# An antibody Fv against UPF0438 protein YifE from Gallaecimonas

Target sequence: MQTSFVSSKRFFDQKHFPHGFARSGDFTRSEANLLEAHGQSLQALASGLLSPATAEEHQFLETCQGTRQPASALEKVWAKYQRILDNRKRVLTLCDDWASLRNAKARYDEPDDSSED

Starting Fv, numbered sequentially along each chain: VH: EVQLQESGPSLVKPSQTLSLTCSVTGDTSKDGLWSWIRKFPGNKLEYMGYIFLAGATLYHPSLKSRISITRDTSKNQYYLQLNSVTTEDTATYYCASGGGKVWGAGTTVTVSS VL: DIVLTQSPATLSVTPGDSVSLSCRASQSVSTNLHWYQQKSHESPRLLIKYATKLMSGIPSRFSGSGSGTDFTLSINSVETEDFGMYFCQQAEGTPYTFGGGTKLEIK

In silico complex, binder last:
Amino acid sequence: MQTSFVSSKRFFDQKHFPHGFARSGDFTRSEANLLEAHGQSLQALASGLLSPATAEEHQFLETCQGTRQPASALEKVWAKYQRILDNRKRVLTLCDDWASLRNAKARYDEPDDSSED
Amino acid sequence: EVQLQESGPSLVKPSQTLSLTCSVTGDTSKDGLWSWIRKFPGNKLEYMGYIFLAGATLYHPSLKSRISITRDTSKNQYYLQLNSVTTEDTATYYCASGGGKVWGAGTTVTVSS
Amino acid sequence: DIVLTQSPATLSVTPGDSVSLSCRASQSVSTNLHWYQQKSHESPRLLIKYATKLMSGIPSRFSGSGSGTDFTLSINSVETEDFGMYFCQQAEGTPYTFGGGTKLEIK
Repeated sequence: MQTSFVSSKRFFDQKHFPHGFARSGDFTRSEANLLEAHGQSLQALASGLLSPATAEEHQFLETCQGTRQPASALEKVWAKYQRILDNRKRVLTLCDDWASLRNAKARYDEPDDSSED
Repeated sequence: EVQLQESGPSLVKPSQTLSLTCSVTGDTSKDGLWSWIRKFPGNKLEYMGYIFLAGATLYHPSLKSRISITRDTSKNQYYLQLNSVTTEDTATYYCASGGGKVWGAGTTVTVSS
Repeated sequence: DIVLTQSPATLSVTPGDSVSLSCRASQSVSTNLHWYQQKSHESPRLLIKYATKLMSGIPSRFSGSGSGTDFTLSINSVETEDFGMYFCQQAEGTPYTFGGGTKLEIK
């Protein structure tokens, strides 16, 4: 039986969750543990850097593409993470633009990993 | 925000290979699954298969021996190849993004001698 | 393969009538069932995702219900632009499959 969602390193998101997932108030300890253990492979699959090798990984990609609803705990926590990132990017973008205009400081508009409309 | 357009021959002889191209325009940054679906005479739809952005495919089992779905990401094009066609492959062929969220206009292919 | 059976095959109505279209699955598809509309000479259009989620831009007279094996698409007060074919599609199991369709036509 081939193992699904193997990650070589623990997954962190310093940009959006500088104190970790569990301390953010957005995730339960169980959800945070799943993200930390599998997030590297989930992100590689979702971004297209890694091809799915198991049925479970194929199904994960189907949920990412919106053909079926998240069903497993891993699928649900990844979907939740993406929703939180999309909301946070919208809020941060508005705040950054306003602060940048007000302070007249040099800034760099880089394309972010926005996946929302 | 994406638009899809199928192109290819409208007539193919039995035993030949049907080759179709799906050309995609617009913002593809949120789309990572591209599908081929066909509609037979009599309004029966068949989900032929799909390709993920990374290149992994899944095919309808009845077609697995003769179907190939490929892509050229630099051209934003997705390809269907169906080998050894018969008159039963006569259909309107659609490409779709997101498994059916957006559909191309469709192209009708007749298999006839 | 999961078989989807749509009934009736044809439904003849007058604009203003309210109608329900049935889709039954040979085994549970949970809520992974989608509804499409295809008007004459047009491509299919996704109306409802996940049994009940109305897609953006689809009129609110369309609604979906059900889970498991029995699903219904309802149209409250049919309009002339609603005539055409309606298909259900499951995404619970591979291969994804479609129902045989229901033709909604003017009486």

All structures and outcomes described here come from computation, not from experiment.

## CDR-L1, CDR-H1 and CDR-L3

In round 1, light-chain N32A ranks far lower than the starting design, which serves as the baseline. Asn32, in CDR-L1, lies against target Arg68 and hydrogen-bonds to the backbone of target Gln69. Alanine has neither the amide nor the reach for this, and the variant yields no reliable pose.

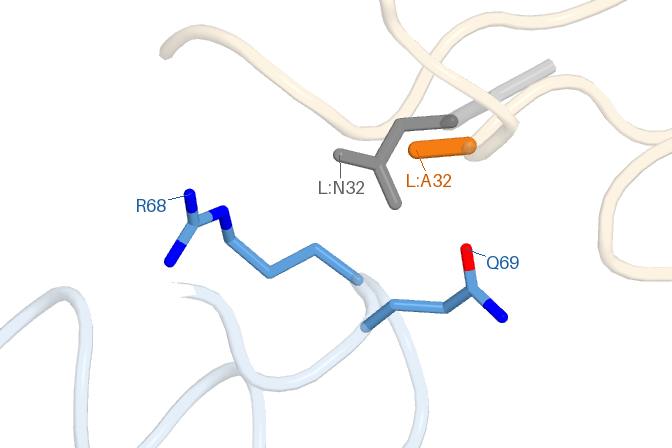
Light-chain N32A laid onto the earlier pose near target Arg68 and Gln69, with the old side chain gray, the new one orange and target residues blue. Here and below, any dashes link polar atoms that lie close in one sampled model; only those that persist from model to model count as bonds in the text.

Round 2, heavy-chain L33V in CDR-H1, is predicted to be strongly deleterious. Leu33 rests on target Gln65, whereas the valine variant cannot be placed with confidence. A shorter side chain that branches near the backbone may be unable to cover the same surface.

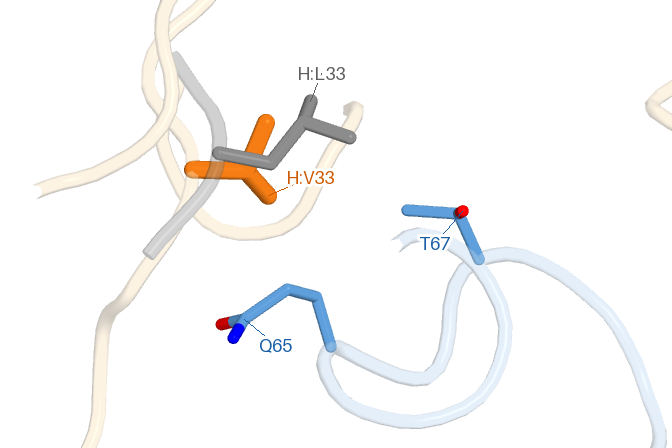
Heavy-chain L33V with target Gln65 and Thr67.

Light-chain Y96H, in round 3, is predicted to destabilize the complex. From CDR-L3, Tyr96 hydrogen-bonds to target Glu62 and Thr67 and packs against the latter. Histidine only grazes Glu62, and the pose shifts, suggesting that the smaller ring cannot bridge the two residues.

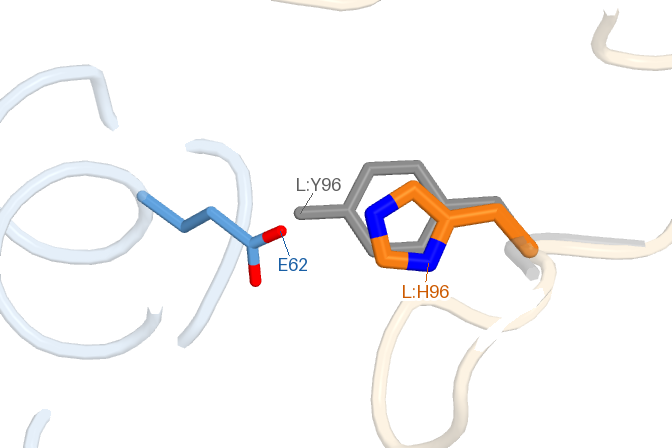
Light-chain Y96H with target Glu62, the old binder laid onto the new pose.

Round 4 tests light-chain A91E, also in CDR-L3, and gives a large predicted loss. Ala91 makes only slight contact with target Thr67 and Arg68. Although glutamate could in principle pair with the arginine, no dependable pose emerges, perhaps because the site cannot accommodate a long, charged side chain.

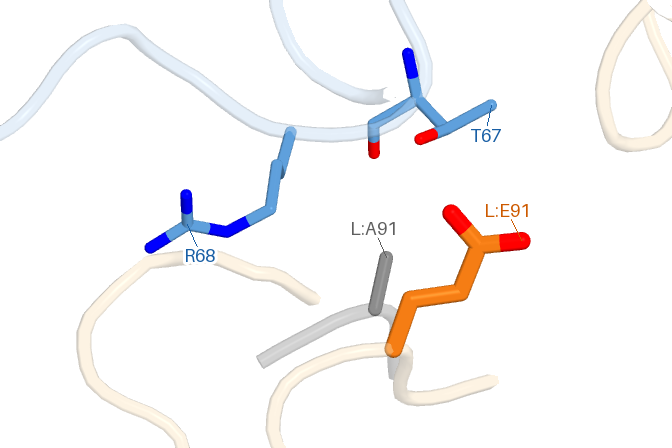
Light-chain A91E laid onto the earlier pose near target Thr67 and Arg68.

In round 5, light-chain T94K ranks higher and becomes the baseline. Thr94 in CDR-L3 scarcely reaches target Glu62, while lysine forms a salt bridge with it. The added length and complementary charge probably account for the gain.

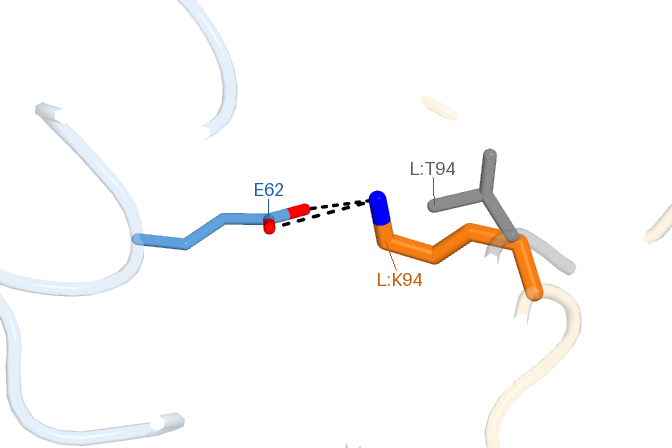
Light-chain T94K with target Glu62.

Light-chain A91V is predicted to be neutral in round 6 and is not kept. Valine turns alanine's slight contacts into packing on target Thr67 and Arg68, and its backbone hydrogen-bonds to Arg68. Heavy-chain Gly98 also gains a backbone bond to Thr67. However, light-chain Tyr50 loses its bond to the Arg68 backbone and light-chain Tyr96 its bond to Thr67, so the changes appear to cancel.

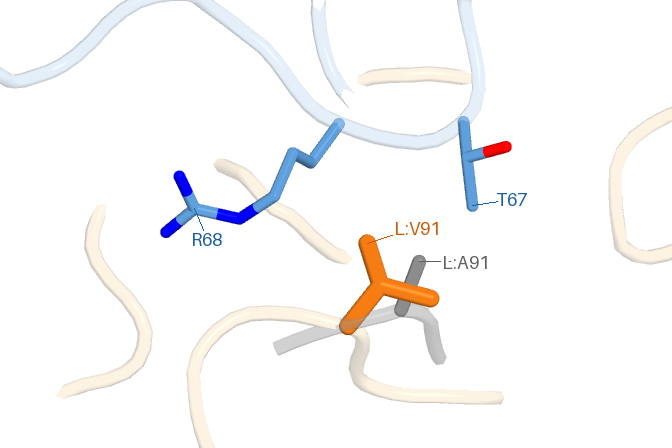
Light-chain A91V with target Thr67 and Arg68.

## CDR-H2 and the CDR1 loops

Round 7 introduces heavy-chain A54S, which is predicted to stabilize the complex and is carried into the baseline. Ala54 in CDR-H2 sits against the target loop residues Gly48 and Ser51. Serine preserves that packing and adds a hydrogen bond to Ser51, apparently supplying a polar partner with little extra bulk.

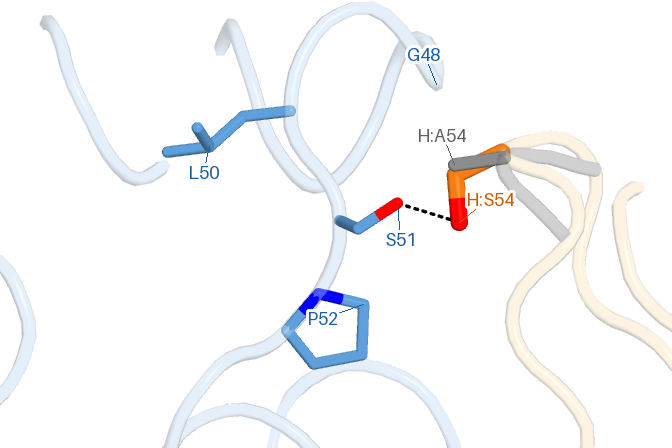
Heavy-chain A54S with target Gly48, Leu50, Ser51 and Pro52.

Light-chain N32V, in round 8, ranks far below the baseline. As with alanine, no trustworthy pose remains in place of the asparagine's contacts with target Arg68 and Gln69. Valine is close to asparagine in size, so the two results together suggest that the amide's shape and hydrogen bonding matter more than volume alone.

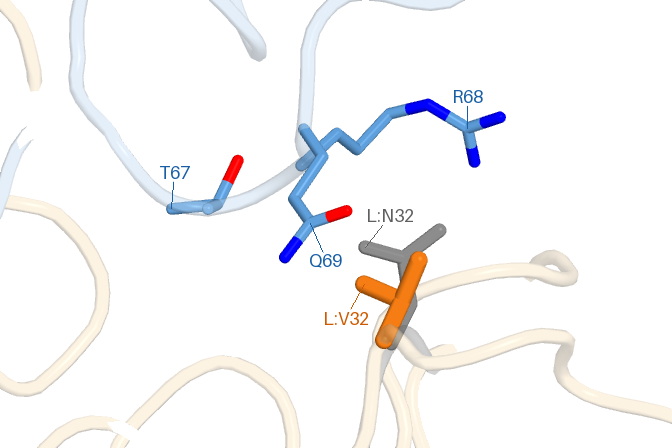
Light-chain N32V with target Thr67, Arg68 and Gln69.

In round 9, heavy-chain Y50I is predicted to be deleterious. This CDR-H2 tyrosine both packs against and hydrogen-bonds to His58 and Glu62 on a target helix. Isoleucine, lacking the ring and hydroxyl, keeps no consistent contact. Heavy-chain Phe52 trades target Pro52 for Glu62, and heavy-chain Leu53 settles on target Ser47, but these adjustments evidently do not compensate.

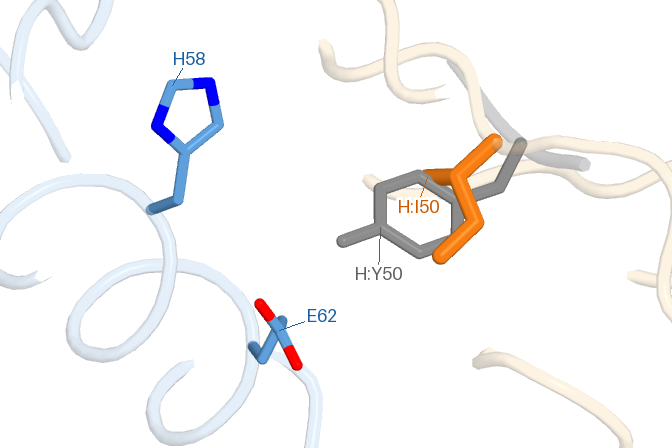
Heavy-chain Y50I with target His58 and Glu62.

Heavy-chain G32Y in CDR-H1 produces a large predicted loss in round 10. Tyrosine retains the glycine's backbone hydrogen bond to target Gln65 and adds packing on target Cys64 and Gln65, so the contacts do not explain the result. The loop may depend on glycine's small size or conformational freedom.

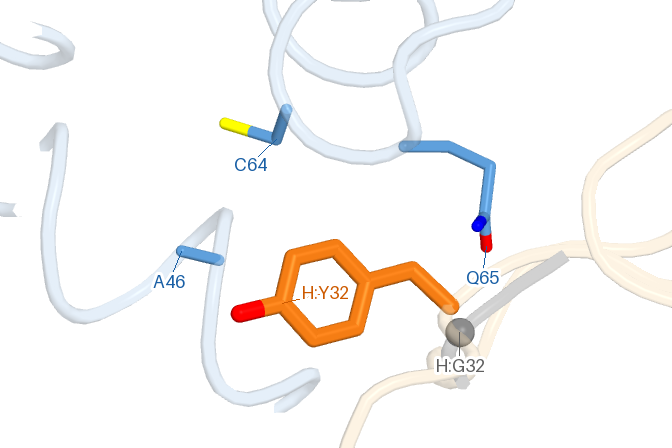
Heavy-chain G32Y with target Ala46, Cys64 and Gln65.

Round 11, heavy-chain S54N, ranks lower. Asparagine still touches target Gly48, but exchanges serine's packing and hydrogen bond at target Ser51 for a bond to the backbone of target Leu50. Heavy-chain Phe52 meanwhile leaves target Pro52 and contacts Gln65. The position seems to suit a polar group only if it is compact.

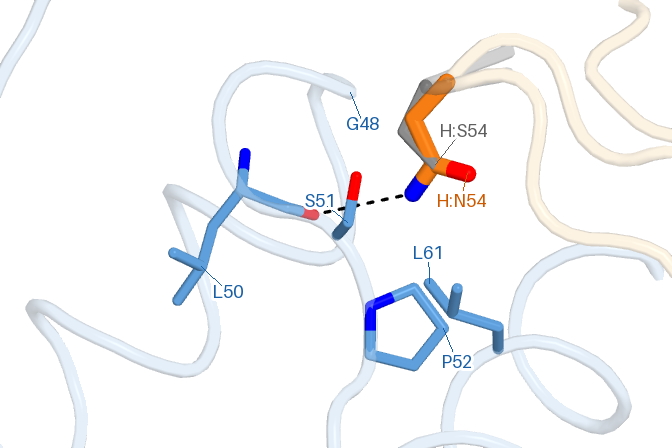
Heavy-chain S54N with target Gly48, Leu50, Ser51, Pro52 and Leu61.

The rank is essentially unchanged by heavy-chain D31E in round 12, and the baseline keeps aspartate. Both acids merely brush target Gln65 from CDR-H1, so the extra methylene creates no new interaction.

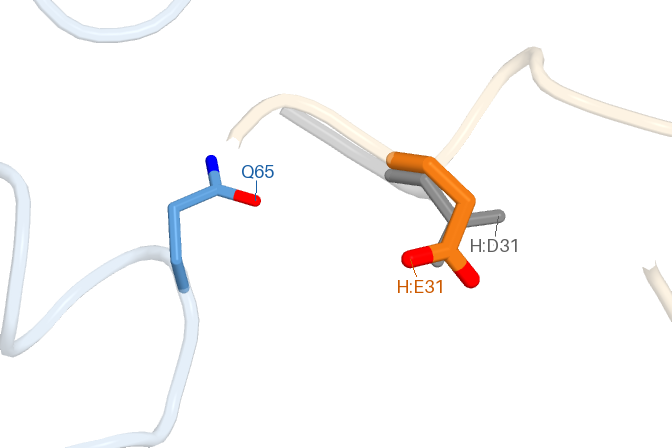
Heavy-chain D31E with target Gln65.

## CDR-H2, CDR-H3 and CDR-L2

Round 13 combines heavy-chain T57D + heavy-chain G98Q + light-chain Y50H for a predicted gain, and all three enter the baseline. In CDR-H2, Asp57 loses the threonine's marginal contact with target His58. In CDR-H3, Gln98 touches target Gln65 and Thr67 as lightly as glycine does. In CDR-L2, His50 keeps the tyrosine's packing on target Arg68 and Gln69 and its hydrogen bond to the Gly66 backbone, while the other backbone bond moves from Arg68 to Gln69.

Elsewhere, the backbones of heavy-chain Lys30 and light-chain Glu92 gain hydrogen bonds to target Gln65 and Arg68, respectively. Light-chain Ala91 now packs on target Thr67, and heavy-chain Tyr50 stops packing on target Glu62. The gain may reflect a better overall fit along this stretch, but it cannot be assigned to any single replacement.

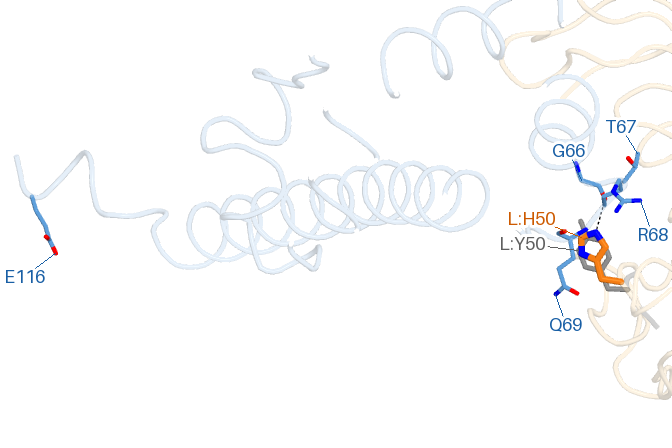
Light-chain Y50H with target Gly66, Thr67, Arg68, Gln69 and Glu116.

In round 14, heavy-chain Q98T is predicted to destabilize the complex strongly. Threonine packs more closely on target Gln65 than glutamine does, and heavy-chain Tyr50 regains its packing on target Glu62. Yet hydrogen bonds disappear between heavy-chain Lys30 and target Gln65, heavy-chain Ser54 and target Ser51, and light-chain Glu92 and target Arg68. Such scattered losses suggest that a residue branched near the backbone, unlike glycine or glutamine, disturbs the seating of several loops.

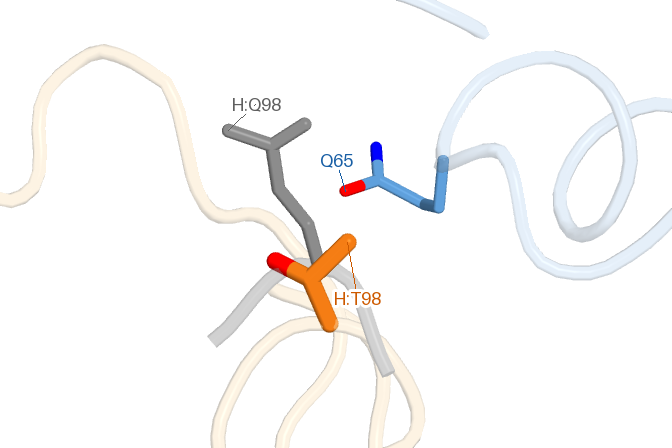
Heavy-chain Q98T with target Gln65.

Heavy-chain L53F ranks below the baseline in round 15. Leu53 in CDR-H2 skims target Ala46, Ser47 and Gly48, and the larger phenylalanine skims only the last two. Heavy-chain Tyr50 gains packing on target Glu62, but heavy-chain Phe52 loses its hold on target Pro52. The ring may therefore displace its neighbor without finding a useful surface of its own.

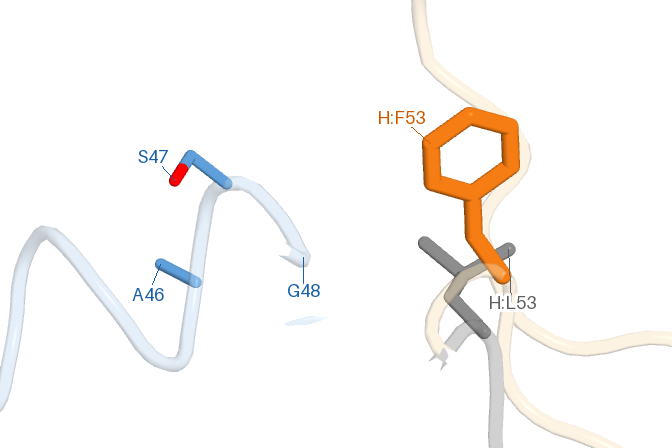
Heavy-chain L53F with target Ala46, Ser47 and Gly48.

## Contacts with target His58, Glu62, Arg68 and Gln69

Light-chain T31I, in round 16, brings neither a predicted gain nor a loss and is not adopted. Thr31 in CDR-L1 hydrogen-bonds to target Gln69, and isoleucine packs against that residue instead. The two kinds of contact appear interchangeable here.

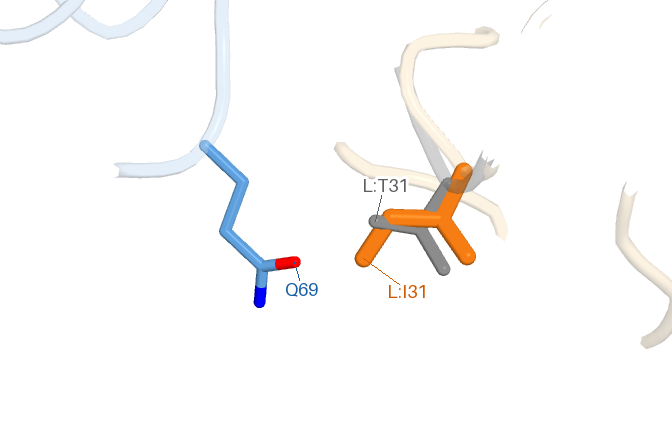
Light-chain T31I with target Gln69.

In round 17, heavy-chain Y50R + heavy-chain L58V + light-chain E92D ranks far lower. In CDR-H2, Arg50 forms a salt bridge with target Glu62 but gives up the tyrosine's hydrogen bond and packing at target His58, while Val58 retains only a trace of the leucine's packing on that histidine. In CDR-L3, the shorter Asp92 loses the glutamate's salt bridge and backbone hydrogen bond to target Arg68.

Heavy-chain Phe52 and Leu53 gain packing on target Glu62 and Gly48, respectively, and heavy-chain Leu33 loses a backbone bond to target Gln65. Weakened contacts at His58 and Arg68 plausibly outweigh the new salt bridge, although the effects of the three replacements cannot be separated.

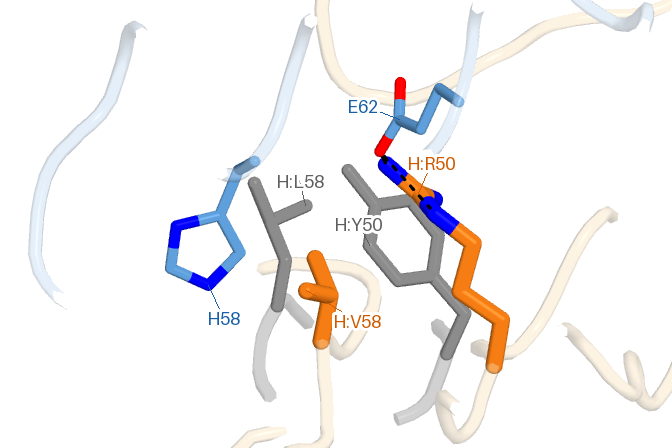
Heavy-chain Y50R + heavy-chain L58V with target His58 and Glu62.

Round 18 tests light-chain T31R, which is predicted to be neutral and leaves the baseline in place. Arginine loses the threonine's hydrogen bond to target Gln69 and makes only glancing contact. Together with the isoleucine result, this implies that the bond contributes little.

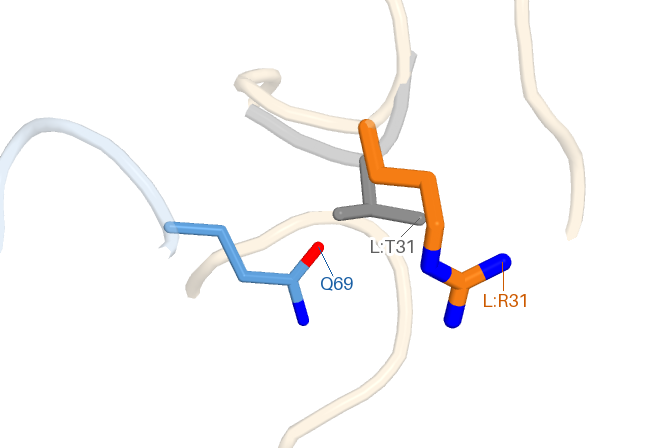
Light-chain T31R with target Gln69.

## The resulting interface

The best design is the baseline established in round 13. It carries heavy-chain A54S + T57D + G98Q and light-chain Y50H + T94K, ranks far higher than the starting design, and has a confidently predicted interface.

Final sequence: VH: EVQLQESGPSLVKPSQTLSLTCSVTGDTSKDGLWSWIRKFPGNKLEYMGYIFLSGADLYHPSLKSRISITRDTSKNQYYLQLNSVTTEDTATYYCASQGGKVWGAGTTVTVSS VL: DIVLTQSPATLSVTPGDSVSLSCRASQSVSTNLHWYQQKSHESPRLLIKHATKLMSGIPSRFSGSGSGTDFTLSINSVETEDFGMYFCQQAEGKPYTFGGGTKLEIK

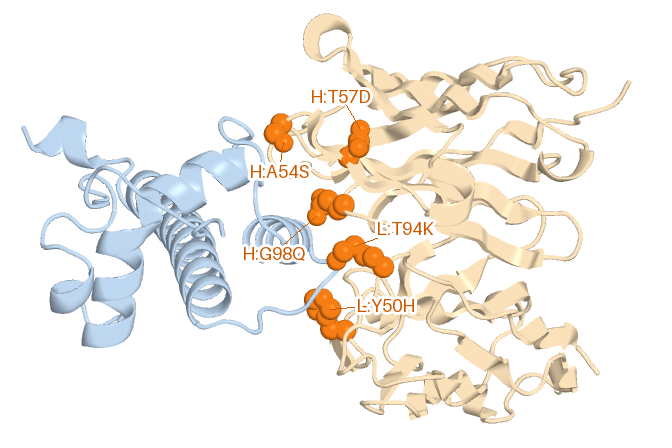
The whole final complex, with the target pale blue, the binder pale orange and side chains that differ from the start as orange spheres.

On the target's Gly66–Gln69 loop, the predictions favor light-chain side chains that combine packing with hydrogen bonding: the Asn32 amide against Arg68 and Gln69, and Tyr96 bridging Thr67 and the nearby Glu62. Light-chain His34 and His50 also bond to this loop's backbone, and Glu92 pairs with Arg68, though their individual contributions are not isolated. Light-chain position 91 accepts alanine or valine, while position 31 tolerates varied chemistry.

Along the target helix, the predictions favor a long, positive side chain at light-chain position 94 for Glu62, tyrosine at heavy-chain position 50 for His58 and Glu62, and leucine at heavy-chain position 33 for Gln65. Near target Ser51, they favor a small hydroxyl at heavy-chain position 54. The packing of heavy-chain Phe52 on target Pro52 appears worth preserving, since its loss repeatedly accompanies a lower rank.

The predictions disfavor aliphatic replacements for light-chain Asn32 or heavy-chain Tyr50, shorter side chains at light-chain position 96 or heavy-chain position 33, and glutamate at light-chain position 91. In the heavy chain, they also weigh against added bulk at positions 32 and 53, an amide at 54 and threonine at 98. Overall, they favor new polar contacts that leave the surrounding interactions intact.